# Substitutions in a minibinder against a sulfur carrier protein

The target is the molybdopterin synthase sulfur carrier subunit from Burkholderia.

Target sequence: MTITVQIPTIMRSLTRDQKYVETDGQTVIEAIAHLERTYPGLQRRLVQSGQLHRFVNIYVNDDDIRFNGGLSARLRDGDTITILPAVAGG

Starting binder sequence: SLPEEVEKVMEKLAEFAEKYKGSPRVRRIIKKLSRDAVEEIISSGFMTADEIIEDLEDAFKDEQ

In silico complex, binder last:
Amino acid sequence: MTITVQIPTIMRSLTRDQKYVETDGQTVIEAIAHLERTYPGLQRRLVQSGQLHRFVNIYVNDDDIRFNGGLSARLRDGDTITILPAVAGG
Amino acid sequence: SLPEEVEKVMEKLAEFAEKYKGSPRVRRIIKKLSRDAVEEIISSGFMTADEIIEDLEDAFKDEQ
């Protein structure tokens, strides 16, 4: 199972300057946890108190995860996770 | 300055909206970046204008 994650600019120092990295997992939060093992520090930038950071949004392919289970949104082989700046609390 | 940085992002968003006017994905992403949202992201120090723009360029690189 291969999931591609597009890394935002503010996190790229944590992924050795890679814009795209690969991971696996059945849900978005599992995929982030698996990435954390390879690139320490990512989860802290994305998740605070069990919730997405207020200034980021996550898309699985074209779908905003907030309307599809949040961090529990399910993943399939070949999915792309995109992390972008967004209105979370503004 | 903060107003200049916010305007830089808003001008770029207008460019993306025109360039990708047929894309529901681009429209949905841009919609979450109102002027107030952009101002809040930048003024908090979370991201700079250039970082926001680079992330959007990367996200839209293969968009029709």

All structures and effects on binding described here are computed predictions, not laboratory measurements.

## 1. How does the binder fare with threonine in place of Arg28, valine in place of Met47 and glutamine in place of Ala59?

This mutant is predicted to weaken binding greatly, so the starting design remains the template, the best design so far. Originally, Arg28 hydrogen-bonds to the backbone of target Asp62, and Met47 rests against target Ile10 and Pro85. The mutant cannot be placed reliably, leaving the cause unclear.

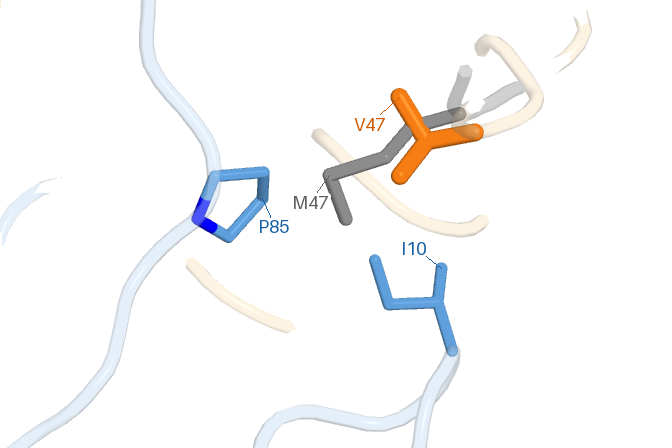
Valine (orange) in place of binder Met47 (gray), with target Ile10 and Pro85 in blue. Each close-up shows one of several predicted models, with close polar atoms joined by dashes; only those that persist from model to model count as bonds in the text.

## 2. What follows from tryptophan in place of Ile29, tyrosine in place of Lys32 and leucine in place of Ile41?

Binding is predicted to weaken sharply. Binder Trp29 adds contact with target Thr82, but Tyr32 only grazes the surface, lacking the lysine's backbone hydrogen bond to target Val87. Binder Leu33 and Ile52 also leave target Pro85, suggesting that the larger rings disturb the fit.

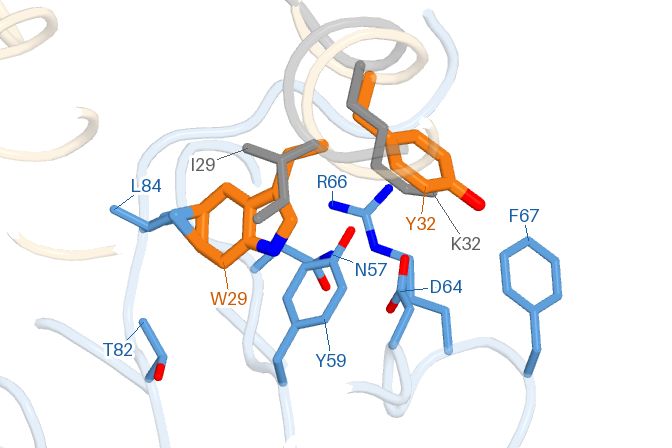
Tyrosine in place of Lys32 and tryptophan in place of Ile29, near target Tyr59, Arg66, Thr82 and Leu84.

## 3. What about methionine in place of Ile41, glutamate in place of Asp58 and tyrosine in place of Ala59?

Together they are predicted to weaken binding considerably. Binder Met41 touches more of the target, and Tyr59 hydrogen-bonds to target Asp62. However, binder Arg28 loses its bond to that aspartate, and Glu54 its salt bridge to target Arg12, which may outweigh the gains.

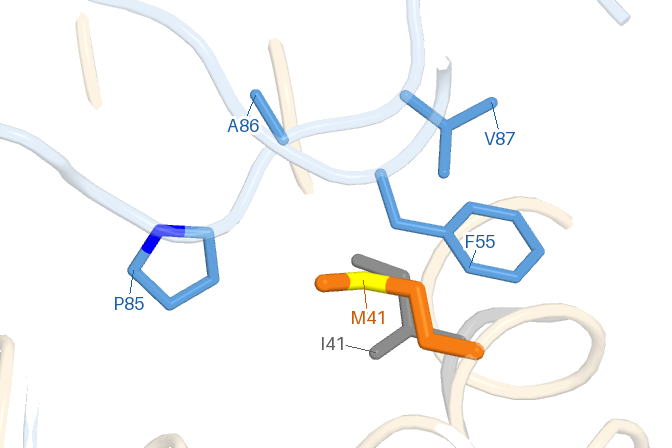
Methionine in place of Ile41, beside target Phe55, Pro85, Ala86 and Val87.

## 4. What happens with asparagine in place of Lys32 and aspartate in place of Glu51?

The pair is predicted to strengthen binding, and this mutant becomes the template. Binder Asn32 keeps the backbone bond to target Val87 and adds hydrogen bonds to target Tyr59 and Arg66. A neutral amide plausibly suits that arginine better than a positive lysine does. Binder position 51 shifts from target Thr9 to Ile10, so either substitution could contribute.

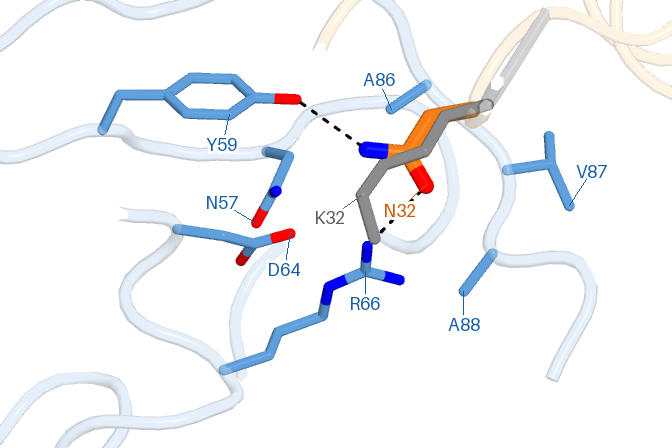
Asparagine in place of Lys32, near target Tyr59, Arg66 and Val87.

## 5. What comes of methionine in place of Phe16 and phenylalanine in place of Leu56?

Binding is predicted to strengthen, and both substitutions enter the template. Where leucine only brushes target Leu84, the larger ring lies against target Leu84, Pro85 and Val87, probably covering this nonpolar patch better. Binder Arg28 gains a salt bridge to target Asp62, while Asn32 trades its bonds to target Tyr59 and Arg66 for a backbone bond to target Gly89. Binder position 16 has no stable target contact before or after, but could act indirectly.

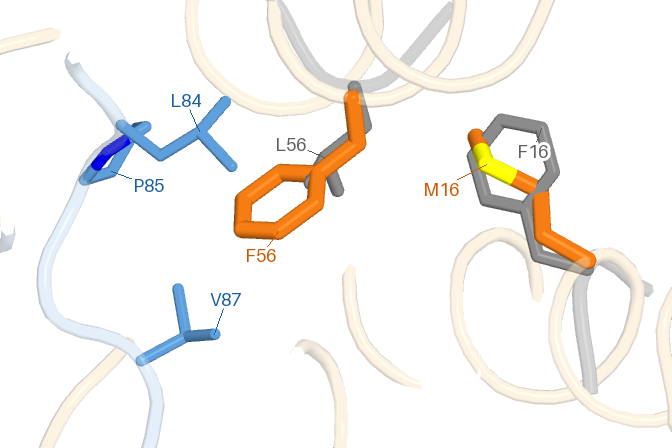
Phenylalanine in place of Leu56 and methionine in place of Phe16, with target Leu84, Pro85 and Val87.

## 6. How do serine in place of Asn32 and histidine in place of Ala59 perform?

They are predicted to weaken binding greatly. Binder Ser32 lacks the backbone bond to target Gly89, and Leu13 and Leu33 both leave target Val87. Binder His59 reaches target Thr82, apparently too little compensation.

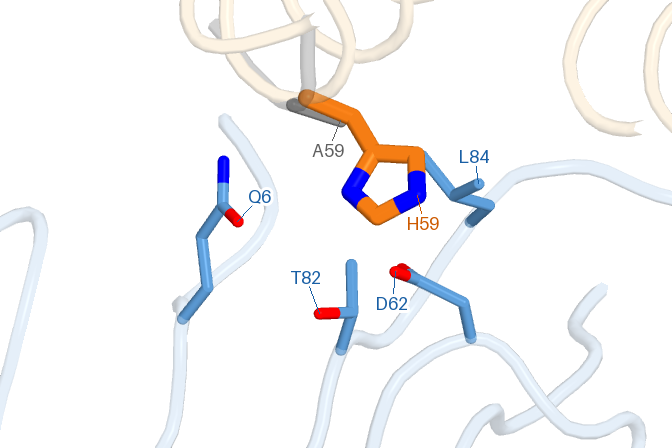
Histidine in place of Ala59, near target Gln6, Asp62, Thr82 and Leu84.

## 7. What if the binder has aspartate in place of Asn32, glutamate in place of Asp51 and leucine in place of Phe56?

This combination is predicted to weaken binding. Binder Asp32 forms a salt bridge with target Arg66 but sits near the like charge of target Asp64. Binder Leu56 gives up nearly all the ring's packing, so both repulsion and poorer coverage may matter.

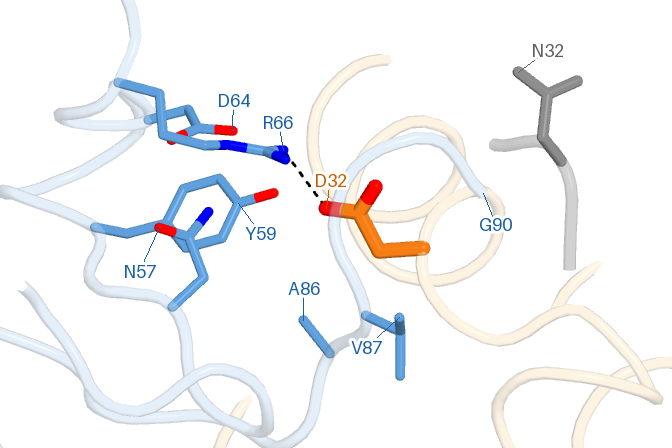
Aspartate in place of Asn32, near target Asp64 and Arg66, with the old binder overlaid on the new pose.

## 8. What is the effect of lysine in place of Asp55 and phenylalanine in place of Lys61?

Predicted binding weakens sharply, and no dependable bound arrangement emerges. The template's Asp55 hydrogen-bonds to both the backbone and side chain of target Thr9. A long, positive lysine is unlikely to reproduce this, though its effect cannot be separated from the phenylalanine's.

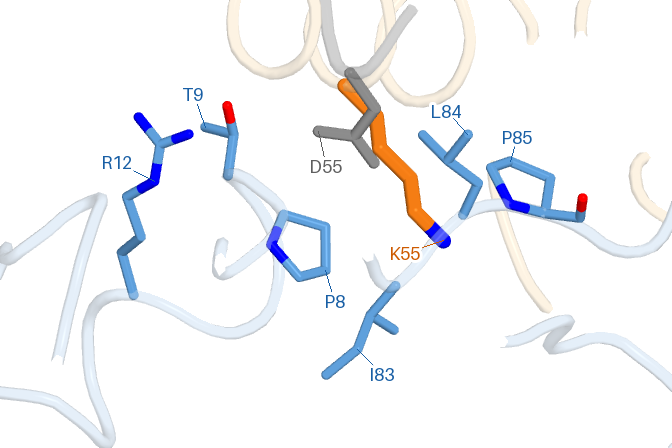
Lysine in place of Asp55, near target Pro8, Thr9, Arg12 and Pro85.

## 9. What happens with glycine in place of Arg25, serine in place of Ala37 and histidine in place of Phe56?

The mutant is predicted to weaken binding substantially. Glycine removes a salt bridge to target Asp62, and the more polar histidine keeps target Leu84 and Pro85 but misses Val87. Binder Ser37 still touches that valine, making the other two substitutions likelier causes.

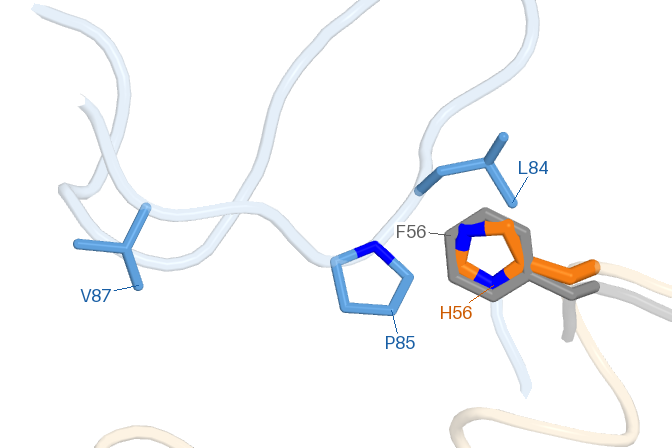
Histidine in place of Phe56, beside target Leu84, Pro85 and Val87.

## 10. How about valine in place of Ala37, methionine in place of Glu40 and methionine in place of Ile41?

Binding is expected to weaken greatly. All three positions keep their packing partners, but neutral Met40 cannot form the salt bridge to target Arg54. That loss may contribute, as may binder Ser44 leaving target Phe55.

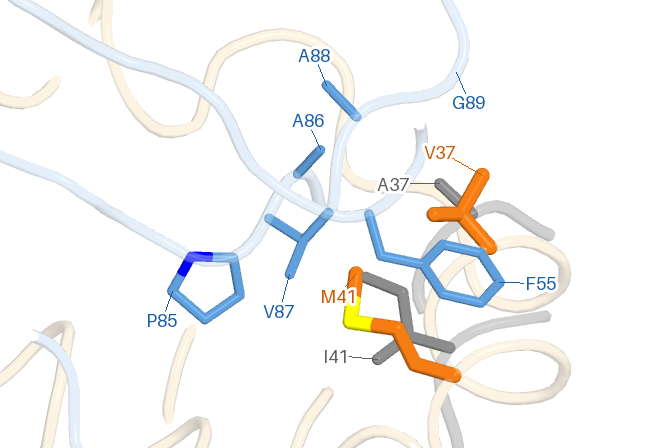
Methionine in place of Ile41 and valine in place of Ala37, near target Phe55, Pro85, Ala86 and Val87.

## 11. What do methionine in place of Leu13 and leucine in place of Phe56 do?

They are predicted to weaken binding severely. Both original residues touch target Val87, and neither replacement holds any stable target contact. Binder Asn32 regains its bonds to target Tyr59 and Arg66, which seemingly cannot replace the nonpolar packing.

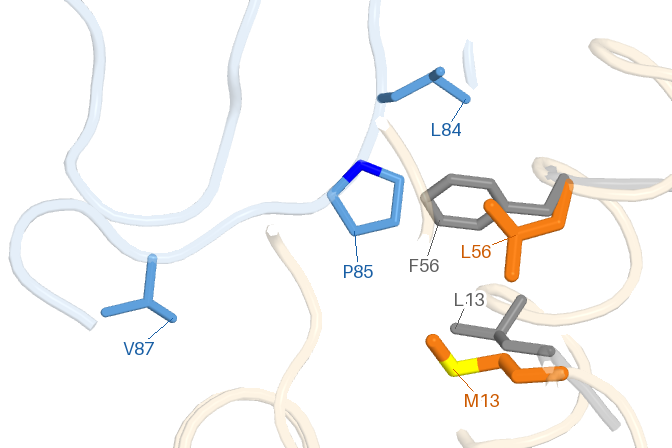
Leucine in place of Phe56 and methionine in place of Leu13, with target Leu84, Pro85 and Val87.

## 12. What follows from valine in place of Asn32 and valine in place of Phe46?

Modelled binding weakens greatly. Binder Phe46 spans target Ile10, His53, Phe55 and Val56, whereas the small valine reaches only Phe55, probably leaving this site underfilled. Binder Val32 also loses the backbone bond to target Gly89.

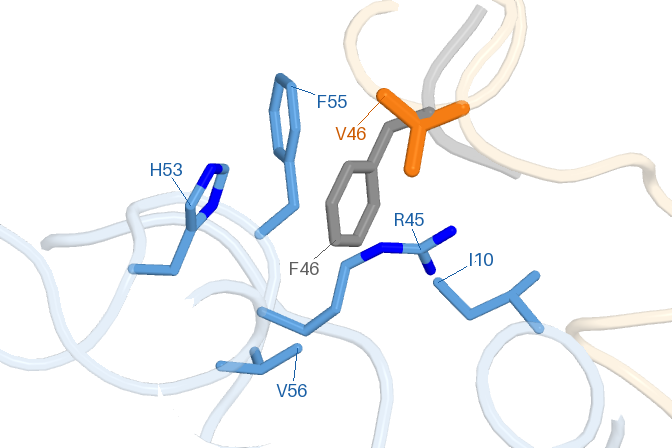
Valine in place of Phe46, near target Ile10, His53, Phe55 and Val56.

## 13. What about glycine in place of Ala37 and glutamate in place of Phe46?

This pair is predicted to weaken binding sharply. Binder Glu46 retains only target Phe55 and brings a charge to a largely nonpolar site. Glycine gives up the contact with target Val87 and may also loosen the binder's third helix.

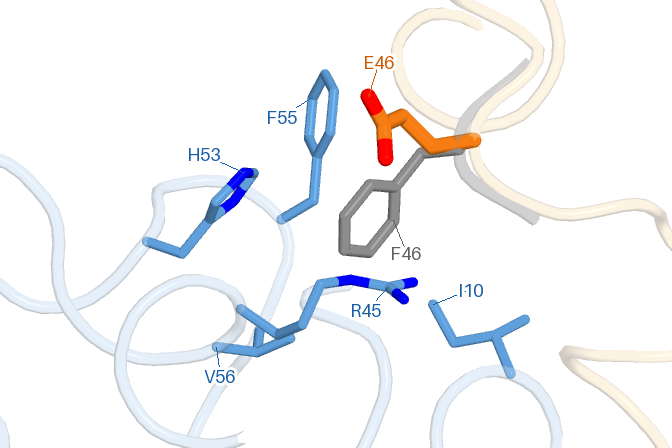
Glutamate in place of Phe46, near target Ile10, His53, Phe55 and Val56.

## 14. How do arginine in place of Ser34 and asparagine in place of Asp55 fare?

Binding is predicted to weaken considerably. Binder Asn55 keeps the aspartate's contacts, including both bonds to target Thr9, and Arg34 keeps its backbone bond to target Val87 while losing target Ala88. A few contacts elsewhere come and go, without clearly explaining so large a drop.

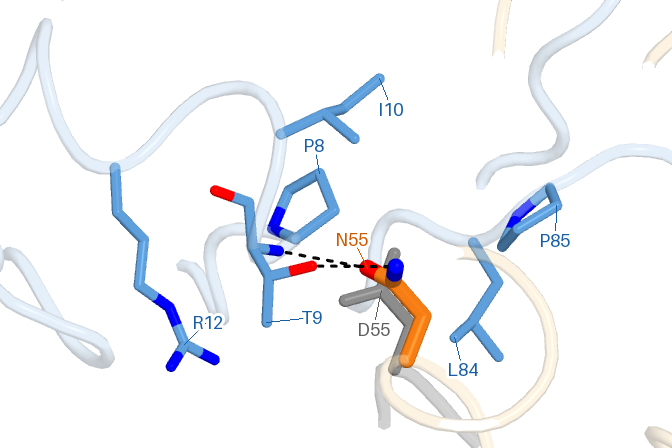
Asparagine in place of Asp55, beside target Pro8, Thr9 and Pro85.

## 15. What happens with leucine in place of Ile30, glutamine in place of Glu54 and glutamate in place of Lys61?

The mutant is predicted to strengthen binding and becomes the template. Binder Lys61 sits near the like charge of target Lys19, whereas glutamate forms a salt bridge with it and hydrogen-bonds to target Tyr20. This plausibly outweighs the salt bridge to target Arg12 lost at binder position 54. Binder Leu30 only skims target Ala88, but no substitution is tested alone.

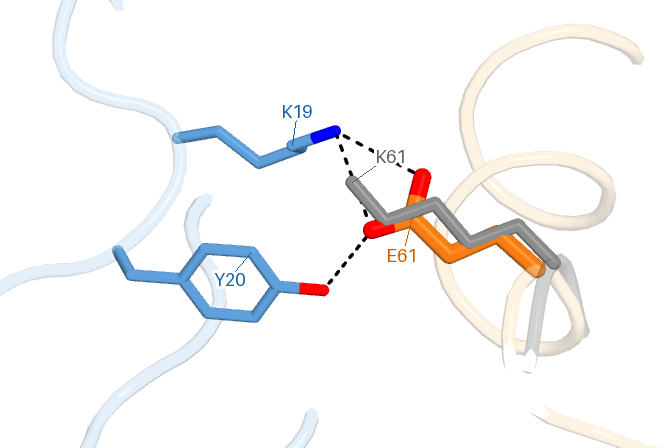
Glutamate in place of Lys61, beside target Lys19 and Tyr20.

## 16. What comes of lysine in place of Ile29 and threonine in place of Asp51?

They are predicted to weaken binding greatly. Binder Lys29 gains a salt bridge to target Asp62, and Thr51 adds contact with target Thr9. Yet binder Leu33, Ser34 and Val38 all release target Val87, suggesting that local gains cost the wider fit.

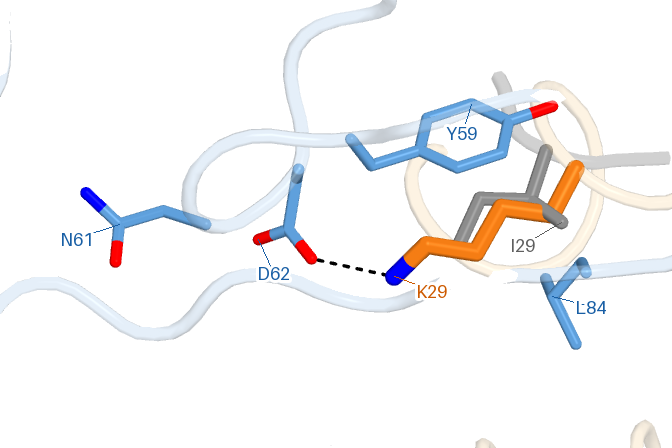
Lysine in place of Ile29, near target Tyr59, Asp62 and Leu84.

## 17. What if the binder has glutamate in place of Asp51 and leucine in place of Phe56?

Restoring these starting residues is predicted to weaken binding substantially. Binder Glu51 touches target Thr9 as well as Ile10, but Leu56 hardly reaches target Leu84. Binder Leu33, Ser34 and Val38 again lose target Val87, consistent with the ring supporting this region.

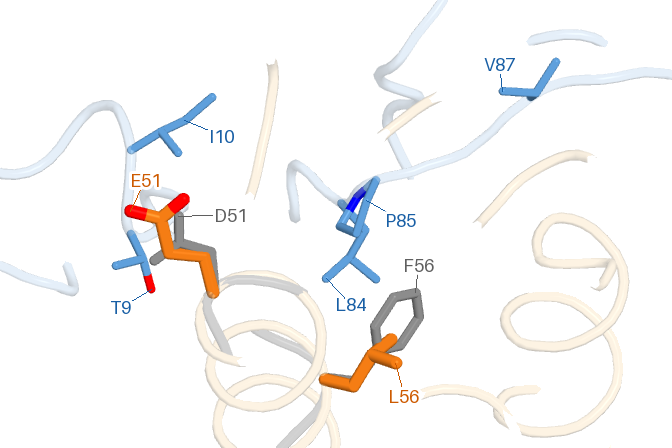
Leucine in place of Phe56 and glutamate in place of Asp51, with target Thr9, Ile10, Leu84, Pro85 and Val87.

## 18. What do tryptophan in place of Ile41 and leucine in place of Met47 do?

Predicted binding weakens severely. Binder Trp41 exchanges target Ala86 for Ile10, and Leu47 adds target Thr9. Meanwhile binder Phe46 loses target His53 and Phe55, perhaps crowded out by the bulky tryptophan.

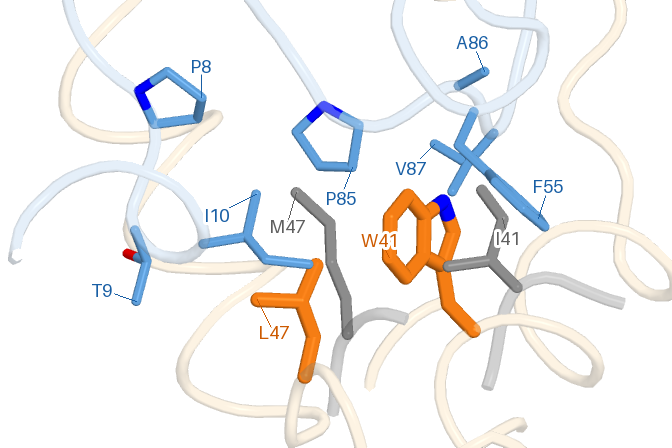
Tryptophan in place of Ile41 and leucine in place of Met47, near target Thr9, Ile10, Phe55 and Pro85.

## 19. How about phenylalanine in place of Leu13 and lysine in place of Ile41?

The pair is predicted to weaken binding greatly. Binder Phe13 settles against target Val87, while Lys41 hydrogen-bonds to the backbone of target Ala86 but loses Pro85. The contacts alone explain little, though placing a charge among nonpolar residues may be costly.

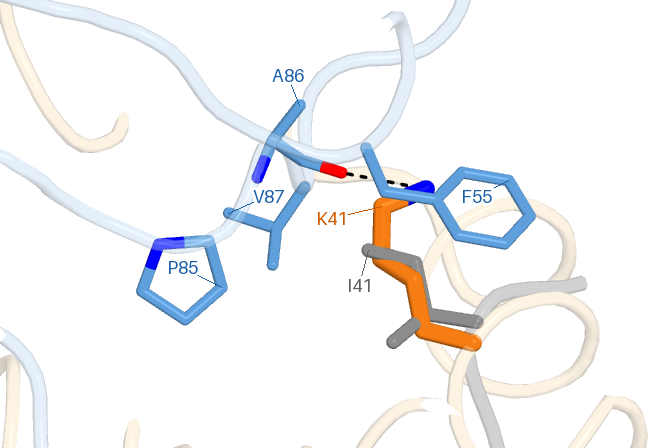
Lysine in place of Ile41, beside target Phe55, Pro85, Ala86 and Val87.

## Which design comes out best?

Mutant 15, which also carries the substitutions of mutants 4 and 5, is predicted to bind far more strongly than the starting design, and its interface is modelled with confidence.

Final binder sequence: SLPEEVEKVMEKLAEMAEKYKGSPRVRRILKNLSRDAVEEIISSGFMTADDIIQDFEDAFEDEQ

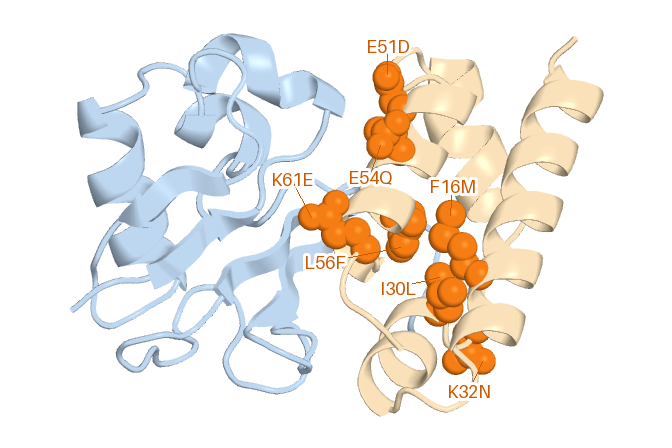
The final complex, with the target pale blue, the binder pale orange and side chains that differ from the start as orange spheres.

## What does this target want from a binder?

The predictions favor nonpolar coverage by two binder rings: Phe56 against target Leu84, Pro85 and Val87, and Phe46 against target Ile10, His53, Phe55 and Val56. Medium-sized hydrophobic residues, binder Ile41 and Met47, complete this layer, while Leu33, Ala37, Val38 and the Ser34 backbone hold target Val87.

Around that layer, they favor complementary polar groups: binder Arg25 and Arg28 at target Asp62, Glu40 at target Arg54, Asp55 at target Thr9, Asp58 at target Arg12 and Lys19, and Glu61 at that same lysine. Short polar residues, binder Asn32 and Asp51, are favored as a pair.

Because substitutions always come in groups, individual preferences remain inferences. The predictions argue against smaller or more polar residues at binder positions 46 and 56, great bulk or charge at 41, larger residues at 59, and new contacts gained at the expense of the hold on target Val87.